Edits to a minibinder against Shewanella CcmA

The target was the cell shape determination protein CcmA from Shewanella.

Target sequence: MFRQKQPANPLSFIAQECHLTGKLIFSGDVLIAGHVSGDIKAQGNVTIEPNGTVDGDILCRELMIAGQLAGKARCKKITLHEQGIFEGDAYCENIEILDGGQFLGYRHREPLTKTPSES

Starting binder sequence: SYIQHIELEWDEGGDLTEEEVKAKGLNMASQIAVLDSSGKPYKLIKEKWDIDWENKIATLSNWYEPEQ

In silico complex, binder last:
């Protein structure tokens, strides 16, 4: 066995006091407890914690919303938690809305085949 | 390696120096913690800037690796 341990995906954490503006690109998972105005592109999963807000577009693997998202989301699955608010457009294969989650907008089913250049 | 890109745009009416642009990007990067599964910070090993003065867009690219 030449490699005995696979590196885990790192977690990028944006704390509650943080305010970021711009386009953020991550090669792993992202946890957002603060405020982001702009676009987020992650190779992994994105979680918006209850005090977190994102105003803009998110592209990721799976998206969990316990805080607020205003904009577009493109991913395989969206889970909208009890206190979560998503206002905008969802481009996903699956969406799960838990009791108390609020989705204000349009859901667009993504095709099973995804291409980075067209979706 | 883990790579983080921060793209920032500044107002068309404001002329910023290179030092001011970099300070803004570094301030944003300082607000993002890059952690392993145990919550230990990754180490920043490389920093690269691409500043487009014509369009007033800057990209900060940071490479992180696990400590040791």
């Amino acid at each position: 066995m030449f490699r005995q341990k696979q590196p885990a995906n790192p977690l990028s954490f944006i704390a509650q006091e943080c305010h970021l503006t711009g386009k953020l690109i991550f090669s792993g998972d992202v946890l957002i407890a603060g405020h982001v105005s702009g676009d987020i592109k992650a190779q992994g999963n994105v979680t918006i914690e209850p005090n977190g807000t994102v105003d803009g577009d998110i592209l990721c693997r799976e998206l969990m919303i316990a805080g607020q998202l205003a904009g577009k989301a493109r991913c395989k699955k969206i889970t909208l938690h009890e206190q979560g608010i998503f206002e905008g457009d969802a481009y996903c294969e699956n969406i799960e809305i838990l009791d108390g989650g609020q989705f204000l907008g349009y859901r667009h089913r993504e095709p099973l085949t995804k291409t980075p250049s067209e979706s | 390696s883990y790579i983080q890109h921060i793209e920032l745009e500044w107002d068309e009416g404001g002329d910023l120096t290179e030092e001011e642009v970099k300070a803004k990007g570094l301030n944003m990067a300082s607000q993002i913690a890059v952690l392993d599964s145990s919550g230990k910070p990754y180490k920043l090993i490389k920093e690269k800037w691409d500043i487009d003065w014509e369009n007033k867009i800057a990209t900060l690219s940071n490479w992180y690796e696990p400590e040791q």

All structures and changes in binding described here were predicted, not measured.

1. I3->T was computed to be flat for binding against the starting design, which served as the first reference. In both versions, this binder loop residue hydrogen-bonded to target S27 through its backbone. A main-chain contact can survive the exchange of a hydrophobic side chain for a small polar one, which probably explained the tolerance. The edit was not kept.

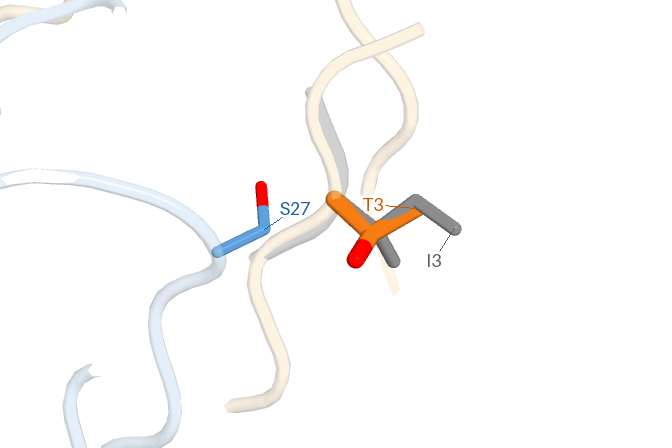
Binder edit I3->T beside target S27, with the old side chain in gray, the new one in orange and the target in blue. The close-ups each come from a single predicted structure, whose polar contacts are dashed; the description keeps to bonds found in a majority of the models.

2. V34->P, in the second strand, presumably made the binder inferior to the reference in binding CcmA. Valine had only grazed target P10, L11 and S12, and proline grazed the latter two, while binder E7 gained a salt bridge to target K23. Proline restricts the backbone and lacks an amide hydrogen, so it may have strained a strand whose flanking residues, A33 and L35, paired with the target backbone. Valine was retained.

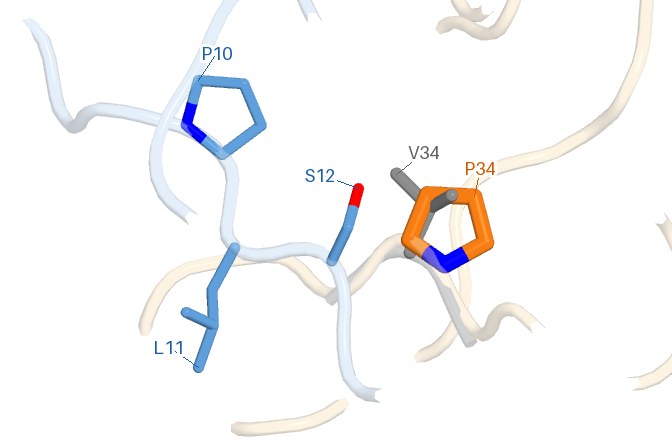
Binder edit V34->P with target P10, L11 and S12.

3. With I32->Y/L35->E installed, the candidate was predicted to be a far inferior binder, and it was dropped. In the reference, binder loop residue I32 nestled among target S12, I14, L20 and F26, and second-strand L35 paired its backbone with target L11. The candidate could not be placed reliably on the target. Tyrosine may have been too large and polar for the mostly hydrophobic site, although the new charge at position 35 could also have contributed.

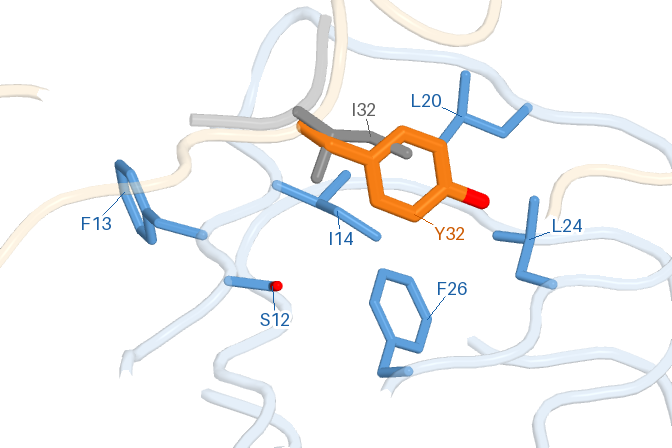
Binder edit I32->Y, overlaid on the reference pose, among target S12, F13, I14, L20, L24 and F26.

4. The modelled outcome of I3->Y/I32->Y was a large loss of binding. These binder loop positions had supplied backbone bonds to target S27 and hydrophobic contact around target I14, L20 and F26, respectively. Again no dependable binding geometry emerged. The shared edit cast suspicion on tyrosine at position 32, but it was never tested alone. The reference was unchanged.

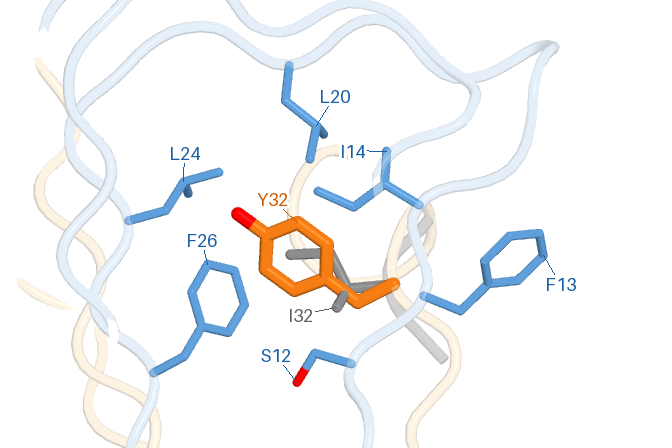
Binder edit I32->Y from this candidate, superimposed on the reference pose near target S12, I14, L20 and F26.

5. Computed against the reference, H5->T was neutral for binding and was not adopted. Threonine reproduced both roles of this first-strand histidine, bonding to the backbone of target I25 and resting against that residue. The imidazole ring therefore seemed dispensable in this arrangement.

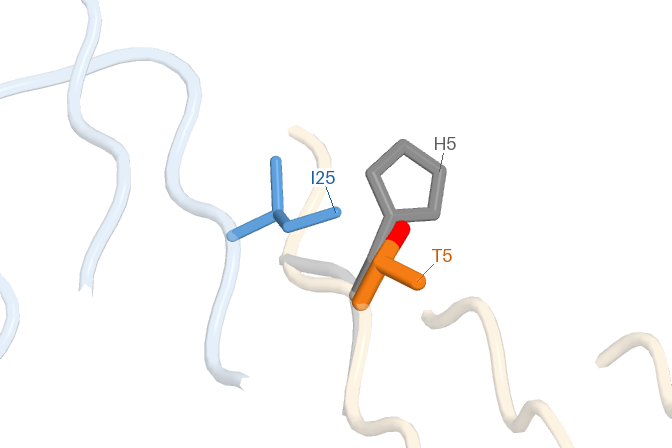
Binder edit H5->T next to target I25.

6. In terms of predicted binding, L35->F left the candidate inferior to the reference. Phenylalanine preserved the second strand's backbone bond to target L11 and added contact with target F13. Aromatic rings often associate favorably, so these contacts did not explain the decline. Leucine stayed.

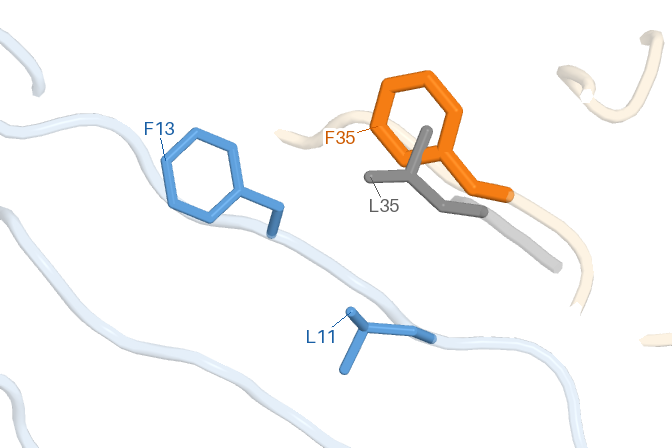
Binder edit L35->F with target L11 and F13.

7. With E7->Y/A33->Y in place, the candidate was expected to prove a weaker binder. Binder E7, in the first strand, had lain against target K23 and paired with its backbone, while A33, in the second, had paired with target F13. The new placement was too uncertain for contacts to be assigned. Either bulky ring might have disturbed strand pairing, and neither edit was carried forward.

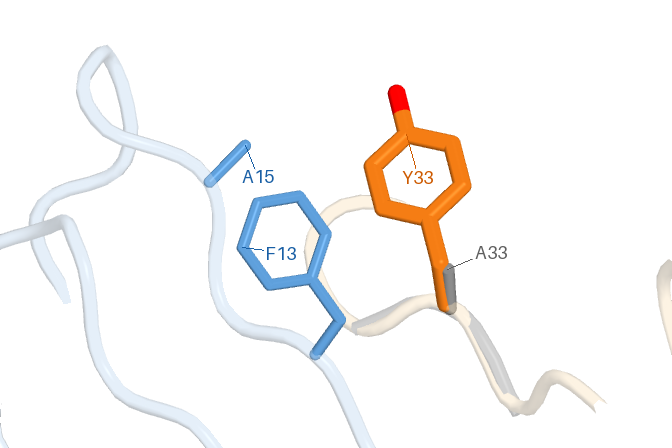
Binder edit A33->Y near target F13 and A15.

8. The predicted outcome of I3->L/M28->W was a loss of binding. In the binder loop, L3 still hydrogen-bonded to target S27 but lost the bond between the two backbones. In the helix, tryptophan leaned on target L20 as methionine had. The rigid indole may have fitted less well than flexible methionine, but its effect could not be separated from the loop change. Both edits were discarded.

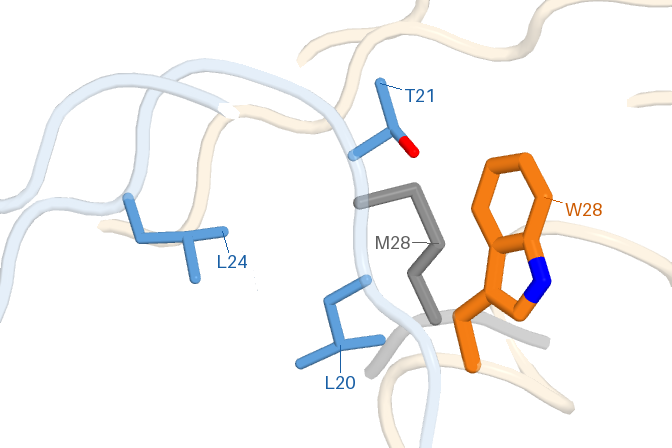
Binder edit M28->W with target L20, T21 and L24.

9. Q31->S was computed to be negative for binding relative to the reference. From the binder helix, glutamine had reached across target C18 and L20 and hydrogen-bonded to the backbone of target H19. Serine kept only the contact with C18. Although also polar, it was apparently too short to span this surface, and glutamine was retained.

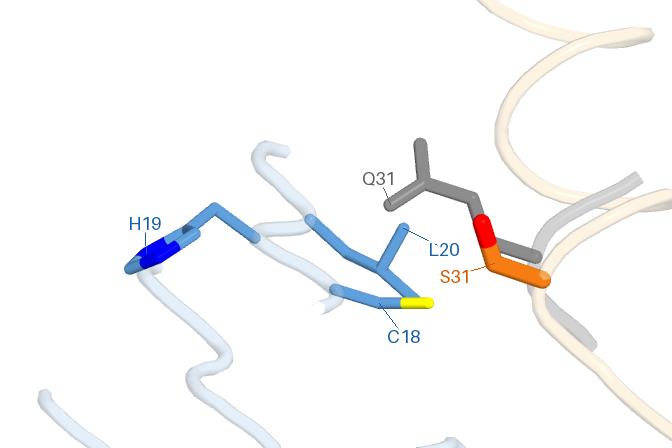
Binder edit Q31->S facing target C18, H19 and L20.

10. Q4->D, in the first strand, made the candidate superior to the reference in predicted binding. Glutamine had rested on target F26, whereas aspartate sat against target P10 and hydrogen-bonded to target S27 and the backbone of G28. Its neighbors changed partners too. Binder H5 moved its backbone pairing from target I25 to S27, binder I6 took over target F26, and binder I3 and E7 lost bonds to target S27 and K23, respectively. This pattern suggested that the strand had slid by two residues along the target, a change of register that set a hydrophobic isoleucine against the phenylalanine ring. The candidate became the reference.

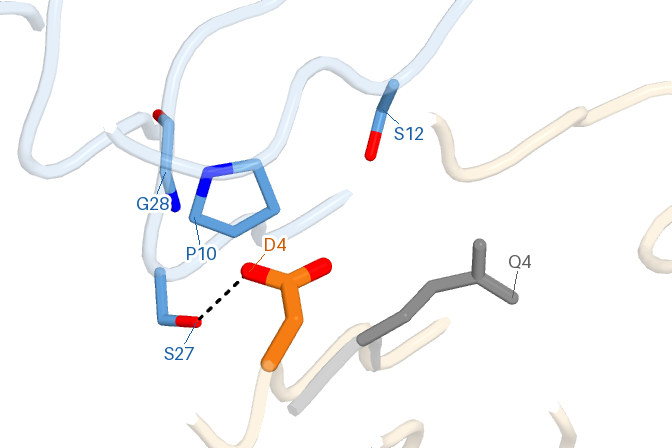
Binder edit Q4->D, with the previous binder overlaid on the new pose, beside target P10, S12, S27 and G28.

11. With E47->A installed, the modelled binder was inferior to the new reference. Neither residue at this third-strand position made lasting contact with CcmA, yet binder D4 lost its bond to the backbone of target G28. The effect was presumably indirect, perhaps acting through the binder's own fold, and the contacts did not establish a cause. The edit was set aside.

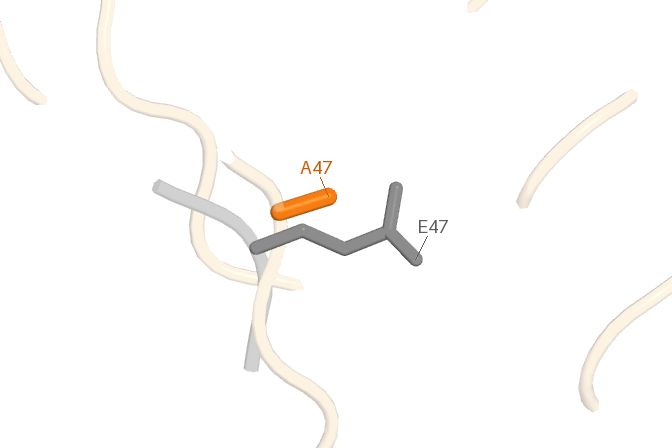
Binder edit E47->A, with no target residue near enough to be drawn.

12. The computed outcome of I6->M/Q31->L was a large loss of binding, and the reference stood. Binder I6, in the first strand, had covered target F26, and helix residue Q31 had engaged target C18, H19 and L20. No trustworthy arrangement of the new complex was obtained. Leucine's side chain cannot hydrogen-bond as glutamine's does, and methionine lacks the branching that suits isoleucine to strands, so either edit could have contributed.

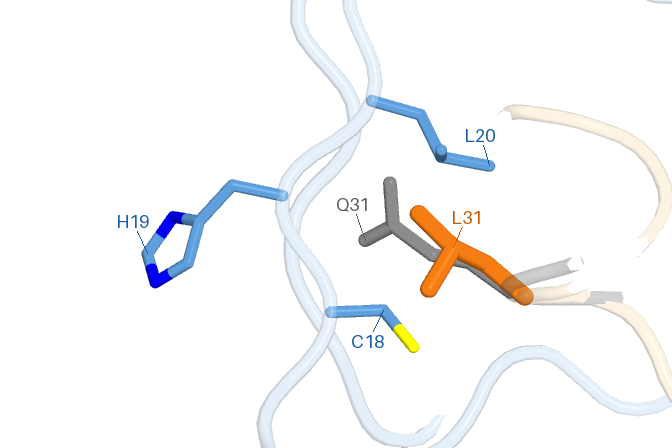
Binder edit Q31->L with target C18, H19 and L20.

13. Computed against the reference, D4->E/L8->R was strongly negative for binding. With these first-strand edits the binder shifted, and E4 lay on target F26, as the original glutamine had, giving up aspartate's contacts with target P10, S27 and G28. Binder H5 lost its bonds to target S27, and binder I6 left target F26. Binder L8 had been seated against target L24, but arginine only brushed target T21. The longer side chain at position 4 may have favored the earlier register, or the charge at position 8 may have disrupted a hydrophobic contact. Neither edit was kept.

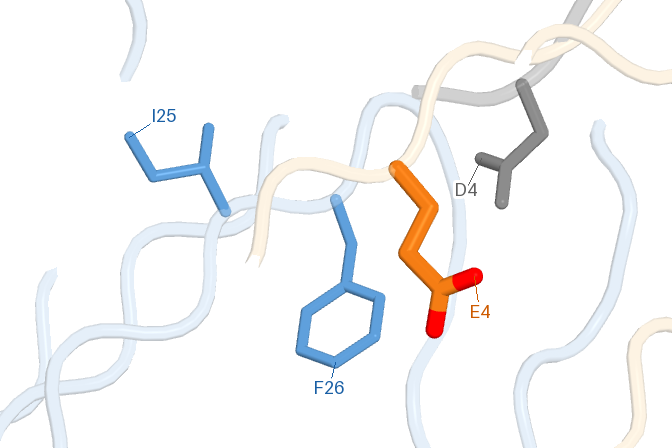
Binder edit D4->E, with the previous binder superimposed on the new pose, near target I25 and F26.

14. D4->A presumably made the binder superior to the reference in binding CcmA. Alanine stayed against target P10 while giving up the hydrogen bonds to target S27 and G28, so those bonds appeared unnecessary. Across the variants at this first-strand position, short aspartate and alanine sat by target P10, whereas longer glutamine and glutamate sat by F26. Small size may thus have mattered most, with alanine also avoiding the cost of stripping water from a charge. This candidate became the reference.

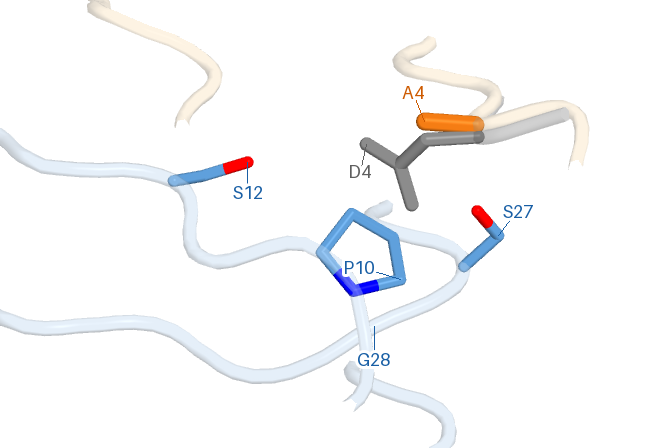
Binder edit D4->A with target P10, S12, S27 and G28.

15. With I3->Y installed, the candidate was predicted to be an equivalent binder. By this stage binder loop residue I3 only skimmed target S27, and tyrosine added merely a glancing contact with target P10. The position seemed too peripheral for a larger side chain to matter, and isoleucine remained.

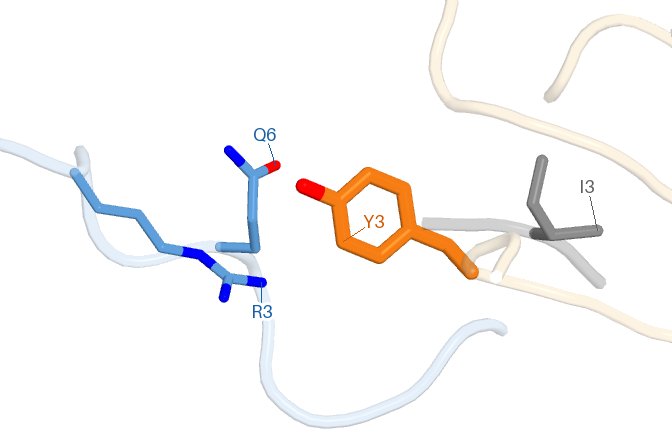
Binder edit I3->Y with target R3 and Q6.

16. The predicted outcome of H5->F/L35->M was a gain in binding. In the binder's first strand, F5 made the same backbone bonds to target S27 as histidine had. In the second, M35 kept its backbone pairing with target L11 and also settled against that leucine. Flexible methionine may have fitted this hydrophobic neighbor, and phenylalanine may have stabilized its own strand, but neither was tested alone. Both edits entered the reference.

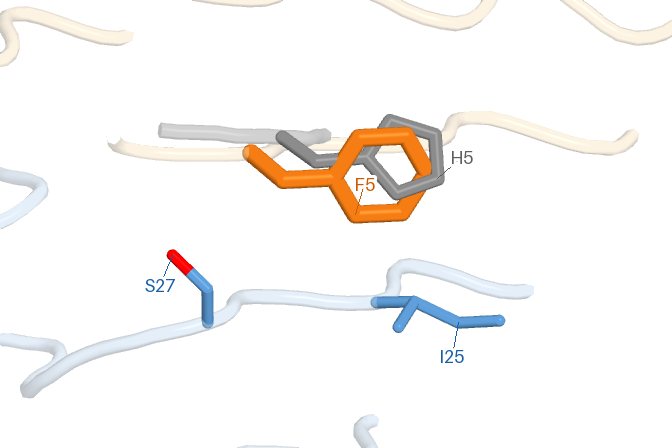
Binder edit H5->F beside target I25 and S27.

17. Y2->I was computed to be strongly negative for binding. In the reference, this tyrosine in the binder's N-terminal loop lay against target P7, and without it the binder could not be positioned with confidence. Aromatic rings stack well on proline, an interaction that branched, aliphatic isoleucine probably could not replace. Tyrosine was retained.

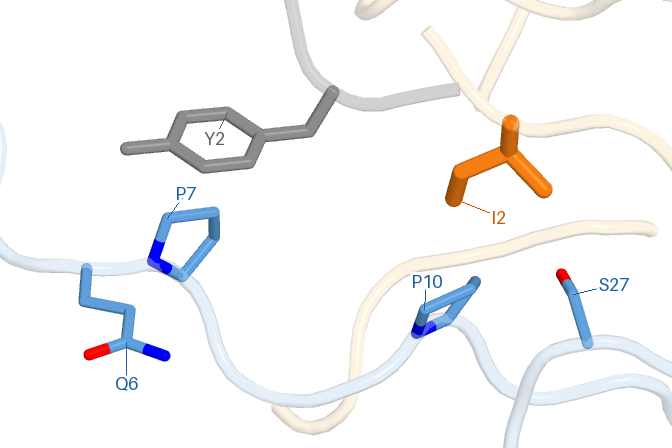
Binder edit Y2->I, overlaid on the reference pose, with target Q6, P7, P10 and S27.

18. In modelled binding, V34->L/M35->L left the candidate inferior to the reference. In the binder's second strand, L34 pressed against target P10 and S12, which valine had only grazed. L35 kept the backbone bond to target L11 but lost methionine's packing there. That loss, or crowding at position 34, could have caused the decline, and neither edit was adopted.

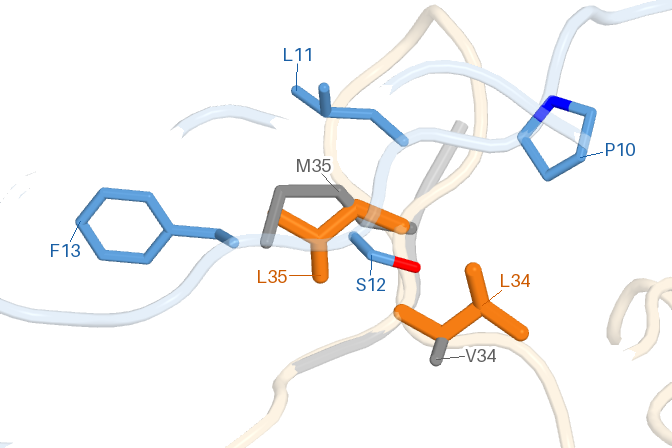
Binder edits V34->L/M35->L with target P10, L11, S12 and F13.

The best design was candidate 16, which differed from the start by Q4->A/H5->F/L35->M. It was predicted to bind far better than the starting design, and its interface was modelled with confidence.

Final binder sequence: SYIAFIELEWDEGGDLTEEEVKAKGLNMASQIAVMDSSGKPYKLIKEKWDIDWENKIATLSNWYEPEQ

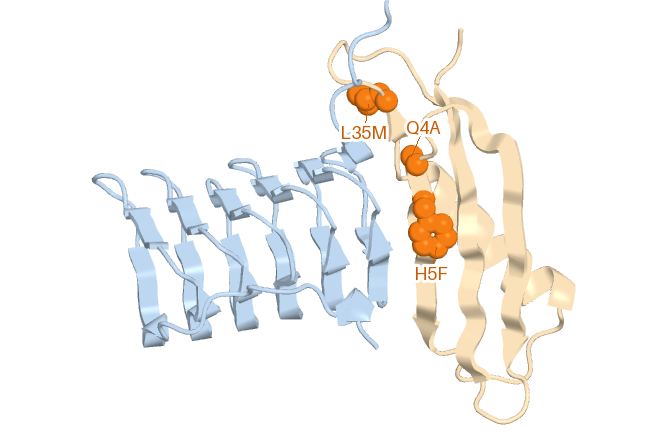
The final complex, with CcmA in pale blue, the binder in pale orange and the side chains that differ from the start as orange spheres.

Overall, the predictions favored a binder that paired its backbone with two CcmA strands. Binder F5, E7 and E9 bonded to target S27, I25 and K23, respectively, and binder A33 and M35 bonded to target F13 and L11. Hydrophobic side chains completed the interface, with binder I6 on target F26, L8 on target L24, M28 on target L20, I32 among target S12, L20 and F26, and Y42 on target P10. The preferred binder had a small, uncharged residue at position 4 against target P10, tyrosine at position 2 against target P7, and a glutamine at position 31 long enough to reach the backbone of target H19. Phenylalanine at position 5 and methionine at 35 were favored as a pair, while position 3 tolerated both threonine and tyrosine.

The predictions disfavored isoleucine at binder position 2, serine at 31, proline at 34, phenylalanine at 35 and alanine at 47. Paired edits also argued, less conclusively, against bulky aromatics at positions 7, 28, 32 and 33 and against new charges at 8 and 35. Extra contacts alone did not reliably improve predicted binding, which appeared to depend more on strand register and side-chain fit.